# A nanobody against a fish interleukin, mutant by mutant

Our target was an interleukin family protein from the Clupeocephala, possibly a single domain of it: MFTTNLILGSLLLLVHCRSAVSRKVDCTERCCLFVENVPGKLKNLRVLFQDIKGYYEDNDDLESVLLDDGVFQNFKSRYGCHAVNDVLRFYRDTVLPAAMNDTLKNEQFKLSIDSIGQTFKTLMRDILACRNYFSCVEPFDIKNIVKSYNGMESKGMFKAMGELDVLFNYIEEYLASKRRRH

Our starting binder was this nanobody: QVKLEESGGGSVQAGGSLRLSCAASGHTFDILSMGWFRQVPGKEREGVARIYVEGGAIWYADSVRDRFTISQDNAKNTVYLQMNSLKLEDTAIYYCTLKIYIRGVKYGKARVWGQGTQVTVSS

A model of the two together, with the target as the first chain:
């Protein structure tokens, strides 16, 4: 009776307050906050890459490009975050393990590669959790990148690792396009 | 297009010195790094030295560290390799190489190769 009416009135007020606050602010929502925090994550990744980039670039004698403009066009397509996530998965599952195996004796490189891998796991988790925020609907097929990588044989690992900064730039530009406007 | 012109190769006695030069010509390419690879026929190319244009960070292969010196003249888009205390195992074809940003591909990087110059070290 009395308590039922009070509860209904309180719920209506809370809904109105939340709606007004949500409409006016801000980046308190998880996916908005994730996108706003990405520059800091990518800055850390670039620092980790600086420690190792010379080695991979100096051992890559290939003229061809693995992460070409077509990869970035897929990021901007209806594949969107699925394309980003599948490229990250390819690195986590294929490239980074191969690089780790190549540098078993170099403790500093091992730490940097492991840290990059952990950050990729976190990015992939957040990107997938926010797929509705990104409005990406089509699954992506990574086969062409994998085929190109395998065609480079032993040099593929050096090429792919040397292109990490390219990958970071593509991801940053994609996620920046998803930031809330002022 | 970028063209690379190498010079300074030749024959020298062991313990001697040579200086390689490589001039880049062409317009509108941003050069990231300049360097040298070498190749003994029948073997893979191996990196020798590299200098980043921005910041000037240098790398040397262990086999040439303390004997070879890389330097650059950015006003002329030219890279040099001073090779001192040459050994028989330094005999190879030396290739000048660049990393550049690809025109029309955002963030894309490519490697460009010179024609190579022979260095022969004899005892």

The site consisted of target helices and an acidic loop running from Asp60 to Asp68. None of these nanobodies was made or assayed, so every structure and binding effect you'll hear about is a prediction. Numbering runs sequentially along each chain, without an antibody scheme.

At the start, the binder's CDR2 met the target's Lys53, Glu57 and Asp58. From CDR3, Lys109 paired with the target's Glu57 and Asp165, Arg111 reached the acidic loop, and Lys106 and Tyr107 engaged the stretch from Asn169 to Glu173. The framework's Phe37 and Trp113 rested against the target's Asp61.

## G55D+V105N

After G55D+V105N, the binder was predicted to hold the target more tightly than the starting design did. Position 55, in CDR2, made no lasting contact before or after, and CDR3 position 105 gave up its contact with the target's Asp69. Elsewhere, the binder's Lys109 settled against Val166, while Lys106 lost a backbone hydrogen bond to Tyr170. That offered no clear explanation, and we can't credit either mutation alone. Both were carried forward.

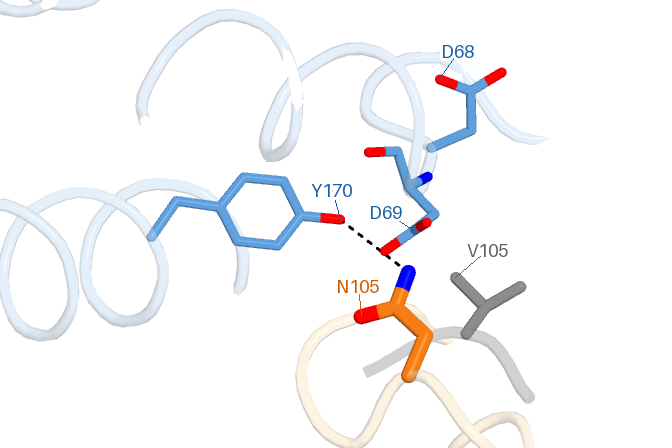
V105N near the target's Asp68, Asp69 and Tyr170, with the old side chain gray, the new one orange and target residues blue. The close-ups each come from a single predicted structure, whose polar contacts are dashed; only those that persist from model to model count as bonds in the text.

## I31T

With I31T, the predicted affinity fell sharply. Neither isoleucine nor threonine at this CDR1 position kept in touch with the target, so the contacts can't tell us why. Perhaps isoleucine supported the loop's shape. We kept it.

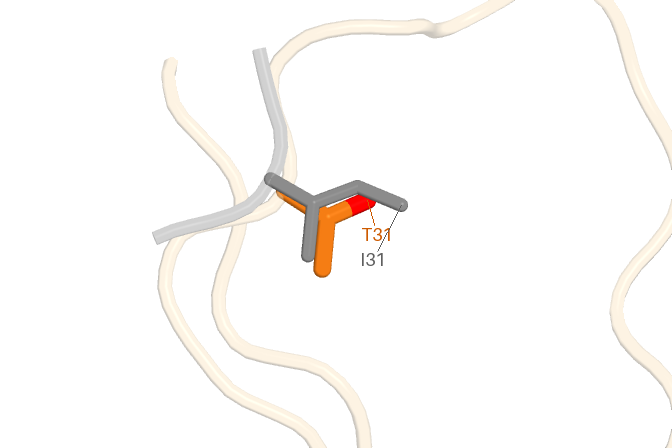
I31T, with no target residue close enough to be drawn.

## Y52V

Here's the takeaway for Y52V: predicted binding deteriorated badly. In CDR2, Tyr52 had lain against the target's Lys53 and hydrogen-bonded to Glu57. Valine did neither, presumably because it is short and has no hydroxyl. Tyrosine stayed.

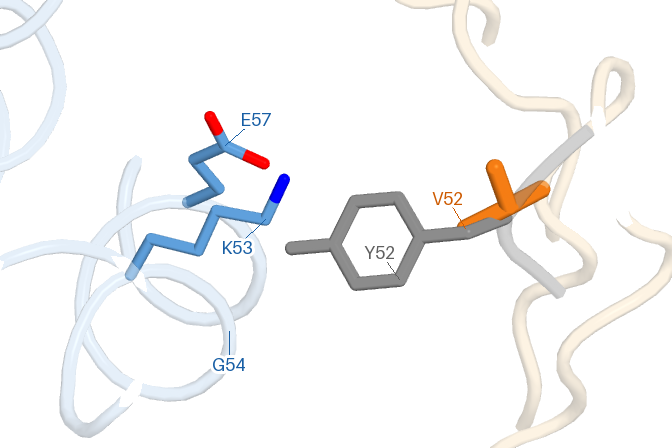
Y52V beside the target's Lys53, Gly54 and Glu57.

## R50K+Y52F

After R50K+Y52F, the modelled hold was far looser than that of the best design so far. These look like gentle CDR2 changes, but they removed the guanidinium group that paired with the target's Asp58 and the hydroxyl that bonded to Glu57. The mutant couldn't be placed reliably on the target, and we can't divide the blame. Neither mutation was kept.

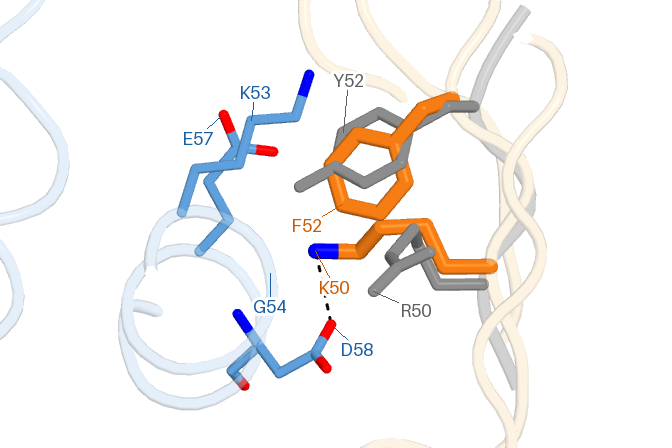
R50K+Y52F near the target's Lys53, Glu57 and Asp58.

## A110R

With A110R, the computed affinity rose. In CDR3, alanine had only grazed the target's Glu63 and Val65, and arginine did the same. Extra positive charge may have suited the acidic loop, though no new salt bridge appeared. This mutant became the best design so far.

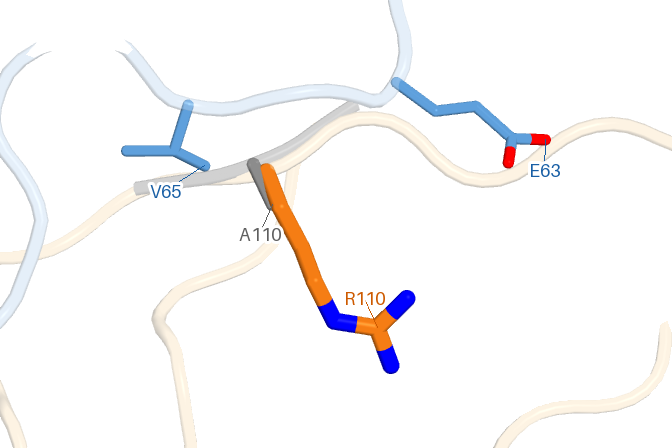
A110R beside the target's Glu63 and Val65.

## K109R

For K109R, the message was a steep decline in predicted binding. Arginine preserved this CDR3 position's salt bridge to the target's Asp165 and its contact with Val166, but lost the bridge to Glu57 and a hydrogen bond to the Gly162 backbone. New contacts from the binder's Phe37 and Asn105 didn't compensate. Lysine's compact tip probably fitted better, and we kept it.

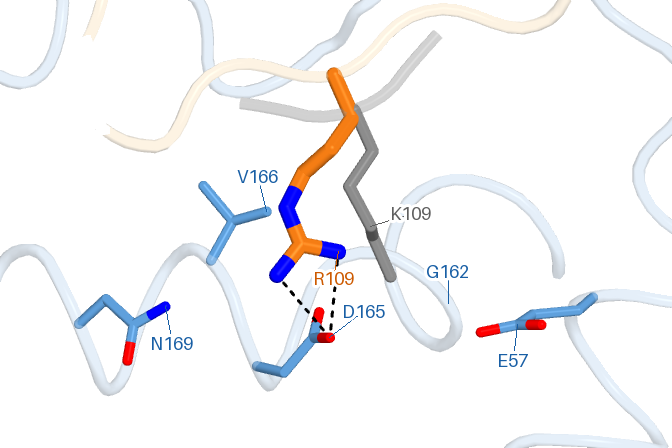
K109R among the target's Glu57, Gly162, Asp165 and Val166.

## R111K

After R111K, the binder was expected to grip far more loosely than the best design so far. Lysine at this CDR3 position still hydrogen-bonded to the backbone of the target's Glu57 and Asp60, but no longer leaned on Asp61. The binder's Trp113 also lost its hydrogen bond to Asp61 and its contact with Glu63, although other residues gained contacts at Glu57 and Asp58. Arginine's broad, flat end may have helped seat the acidic loop, and it stayed.

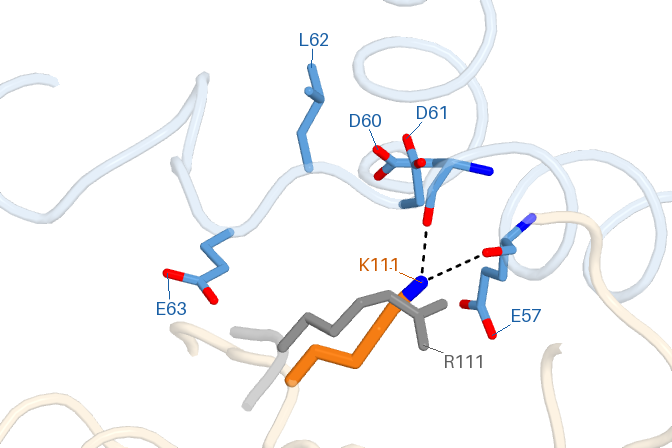
R111K near the target's Glu57, Asp60, Asp61 and Glu63.

## K99L+K109R

With K99L+K109R, the predicted affinity dropped steeply. In CDR3, Lys99 had sat near the target's Lys159, so leucine might have relieved some repulsion. But no trustworthy arrangement of the complex emerged. Since K109R had been damaging by itself, we can't judge K99L from this pair. Both lysines remained.

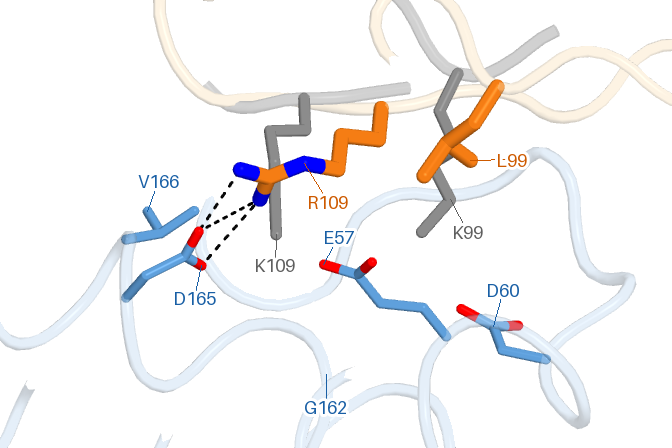
K99L+K109R near the target's Glu57, Asp60 and Asp165.

## R111Y

The takeaway for R111Y was that modelled binding deteriorated severely. Arg111 had donated hydrogen bonds to the target's backbone at Glu57 and Asp60. Tyrosine is also flat, but its neutral, rigid ring was probably a poor substitute among acidic residues. Its contacts were unclear because the binder's position was too uncertain, and we set it aside.

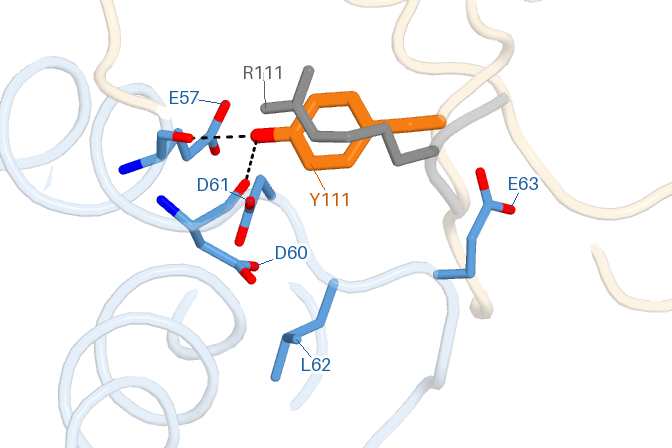
R111Y near the target's Glu57, Asp60 and Asp61.

## Y52E

After Y52E, the predicted hold was looser than that of the best design so far. Glutamate formed a salt bridge with the target's Lys53, but put negative charge beside Glu57, where tyrosine had offered a hydrogen bond. The bridge may explain why it cost less than valine had. We stayed with tyrosine.

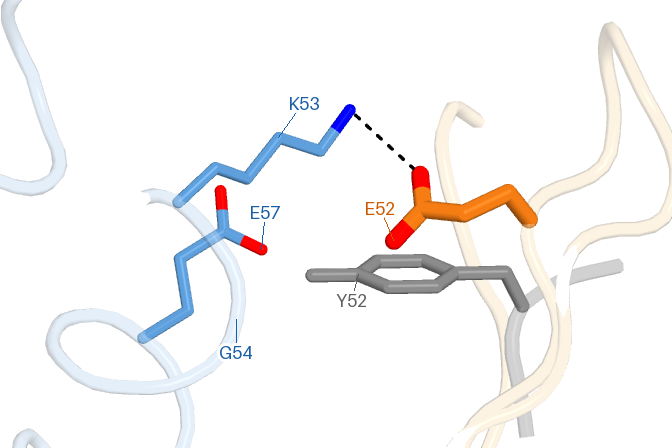
Y52E beside the target's Lys53 and Glu57.

## Y52I

With Y52I, the computed affinity fell a long way. Like valine, isoleucine lost touch with the target's Lys53 and Glu57. Hydrophobic bulk apparently couldn't replace tyrosine's reach and polar tip, so the mutation was dropped.

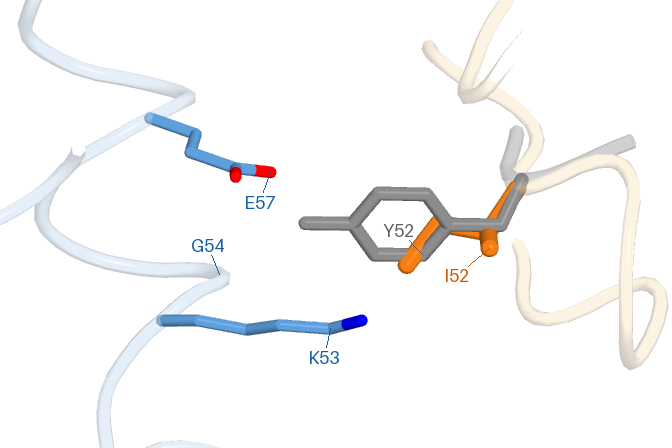
Y52I near the target's Lys53, Gly54 and Glu57.

## W59T+G108A

Here's the takeaway for W59T+G108A: predicted binding improved. In CDR2, threonine only brushed the target's Asp58, where tryptophan had rested against it. In CDR3, alanine made light contact with the target's Leu67, Val166 and Tyr170, which glycine had not. The binder's Asn105 also gained hydrogen bonds to Asp69 and Tyr170. The added methyl may have steadied the loop against this hydrophobic patch, but neither mutation was tried alone. Both went forward.

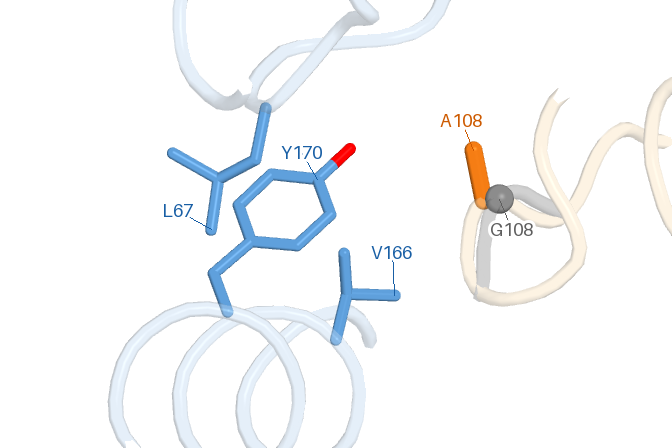
G108A beside the target's Leu67, Val166 and Tyr170.

## I102F

After I102F, the binder was predicted to hold on about as tightly as the best design so far. Isoleucine in CDR3 had skimmed the target's Val65, and phenylalanine found no lasting partner. The binder's Asn105 lost its hydrogen bond to Tyr170, while it and Lys109 nestled against Asp69 and Asp165, respectively. These shifts may have balanced out. We retained isoleucine.

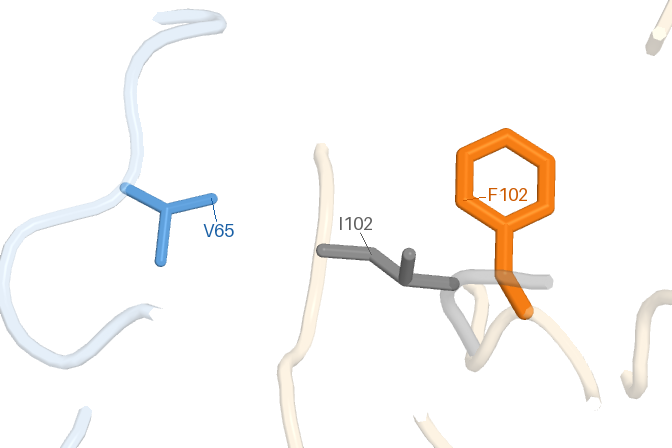
I102F near the target's Val65.

## N105T

With N105T, the modelled affinity stayed about where it was. Threonine replaced asparagine's hydrogen bonds to the target's Asp69 and Tyr170 with simple contact against Asp69. Those bonds apparently offered little net advantage, as often happens when water can satisfy the same groups. Asparagine remained.

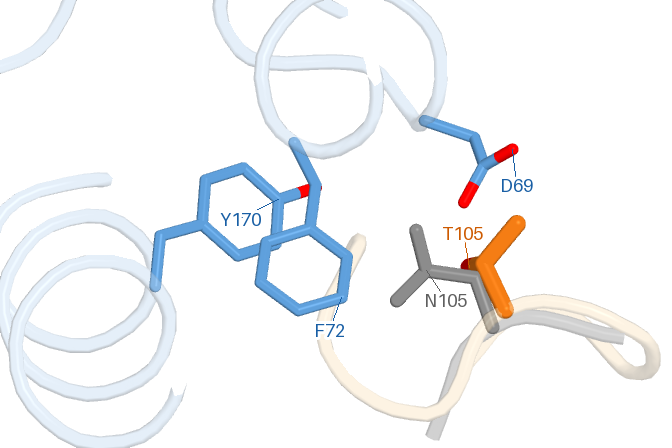
N105T near the target's Asp69, Phe72 and Tyr170.

## L32Y

For L32Y, the message was that predicted binding improved. Leucine in CDR1 had no regular partner, whereas tyrosine lay against the target's Glu57 and hydrogen-bonded to it. The binder's Tyr52 also closed in on Glu57, Lys106 regained a salt bridge to Glu173, and Lys99 no longer crowded Lys159. Lys109 let go of Glu57 and Gly162, as arginine had there, but this time a new partner for Glu57 may have covered the loss. We carried L32Y forward.

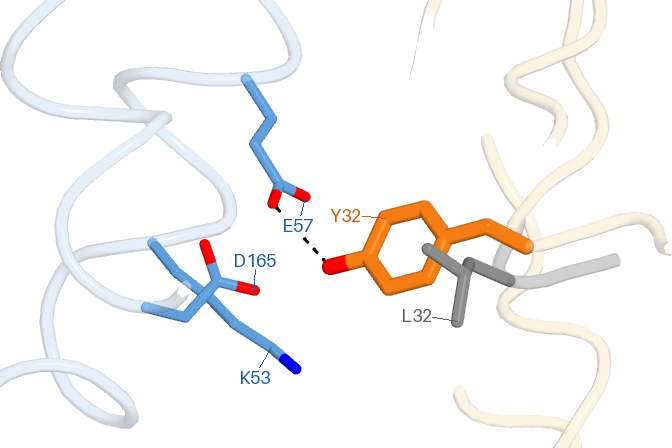
L32Y near the target's Lys53, Glu57 and Asp165.

## Y107K+R111P

After Y107K+R111P, the expected hold was looser than that of the best design so far. In CDR3, Lys107 formed a salt bridge with the target's Glu173 and a backbone hydrogen bond to Asn169, but abandoned the aromatic Phe72 and Tyr170. Pro111 touched Glu63 and lost arginine's hydrogen bonds. The binder's Asn105 and Lys106 lost polar contacts too.

Still, this cost less than the earlier changes at position 111, perhaps because the binder's Phe37, Arg45 and Arg50 found new contacts around the acidic loop. We can't separate the two mutations, and neither was kept.

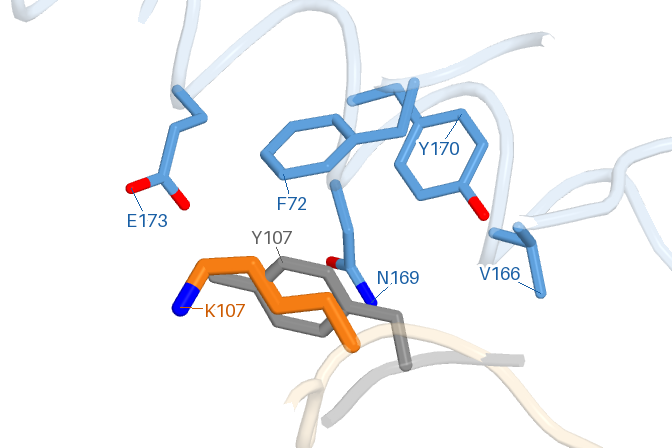
Y107K among the target's Phe72, Asn169, Tyr170 and Glu173.

## Y32D

With Y32D, the predicted affinity fell. Tyrosine's hydrogen bond and contact with the target's Glu57 gave way to a nearby negative charge. As with glutamate at the binder's position 52, repulsion was a likely contributor. Tyrosine stayed.

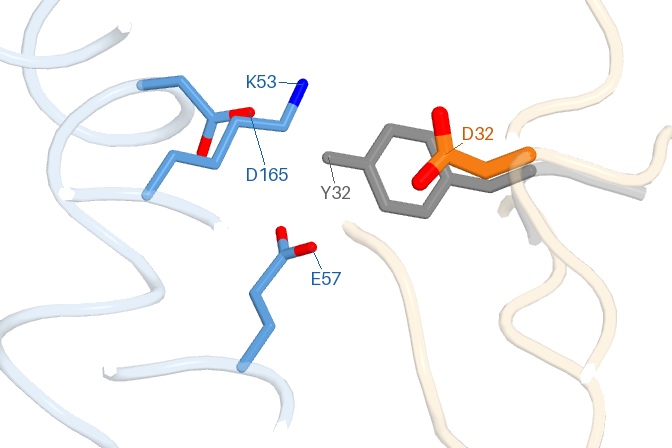
Y32D near the target's Lys53, Glu57 and Asp165.

## What this target wants

The best design overall carried L32Y+G55D+W59T+V105N+G108A+A110R. It was predicted to bind far better than the starting nanobody, with a confidently modelled interface.

Here is its sequence: QVKLEESGGGSVQAGGSLRLSCAASGHTFDIYSMGWFRQVPGKEREGVARIYVEDGAITYADSVRDRFTISQDNAKNTVYLQMNSLKLEDTAIYYCTLKIYIRGNKYAKRRVWGQGTQVTVSS

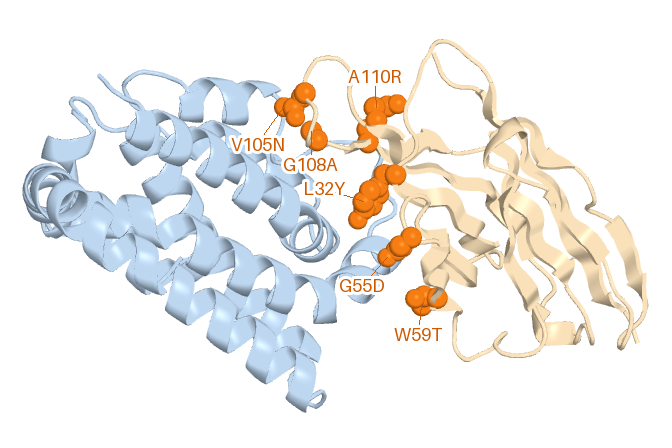
The whole final complex, with the target pale blue, the binder pale orange and side chains that differ from the start as orange spheres.

So what should you take home? The predictions favored tyrosines at binder positions 32 and 52, each offering the target's Glu57 a ring and a hydroxyl. They also favored positive charge facing this acidic surface: Arg45 at the target's Asp61, Arg50 at Asp58, Lys106 at Glu173 and Lys109 at Asp165, with Arg111 bonding to the backbone and Trp113 resting on the loop. The binder's Tyr107 covered the patch around the target's Phe72 and Tyr170. Of these charged and aromatic anchors, positions 45, 50, 106, 107 and 113 were never varied alone, so their case rested mainly on contacts.

Arginine was favored at position 110, while positions 102 and 105 tolerated the alternatives tried. The predictions argued against acidic side chains beside the target's Glu57, branched aliphatic ones at binder position 52, and threonine in place of Ile31. And they warned against treating lysine and arginine as interchangeable: position 109 preferred lysine, and position 111 preferred arginine.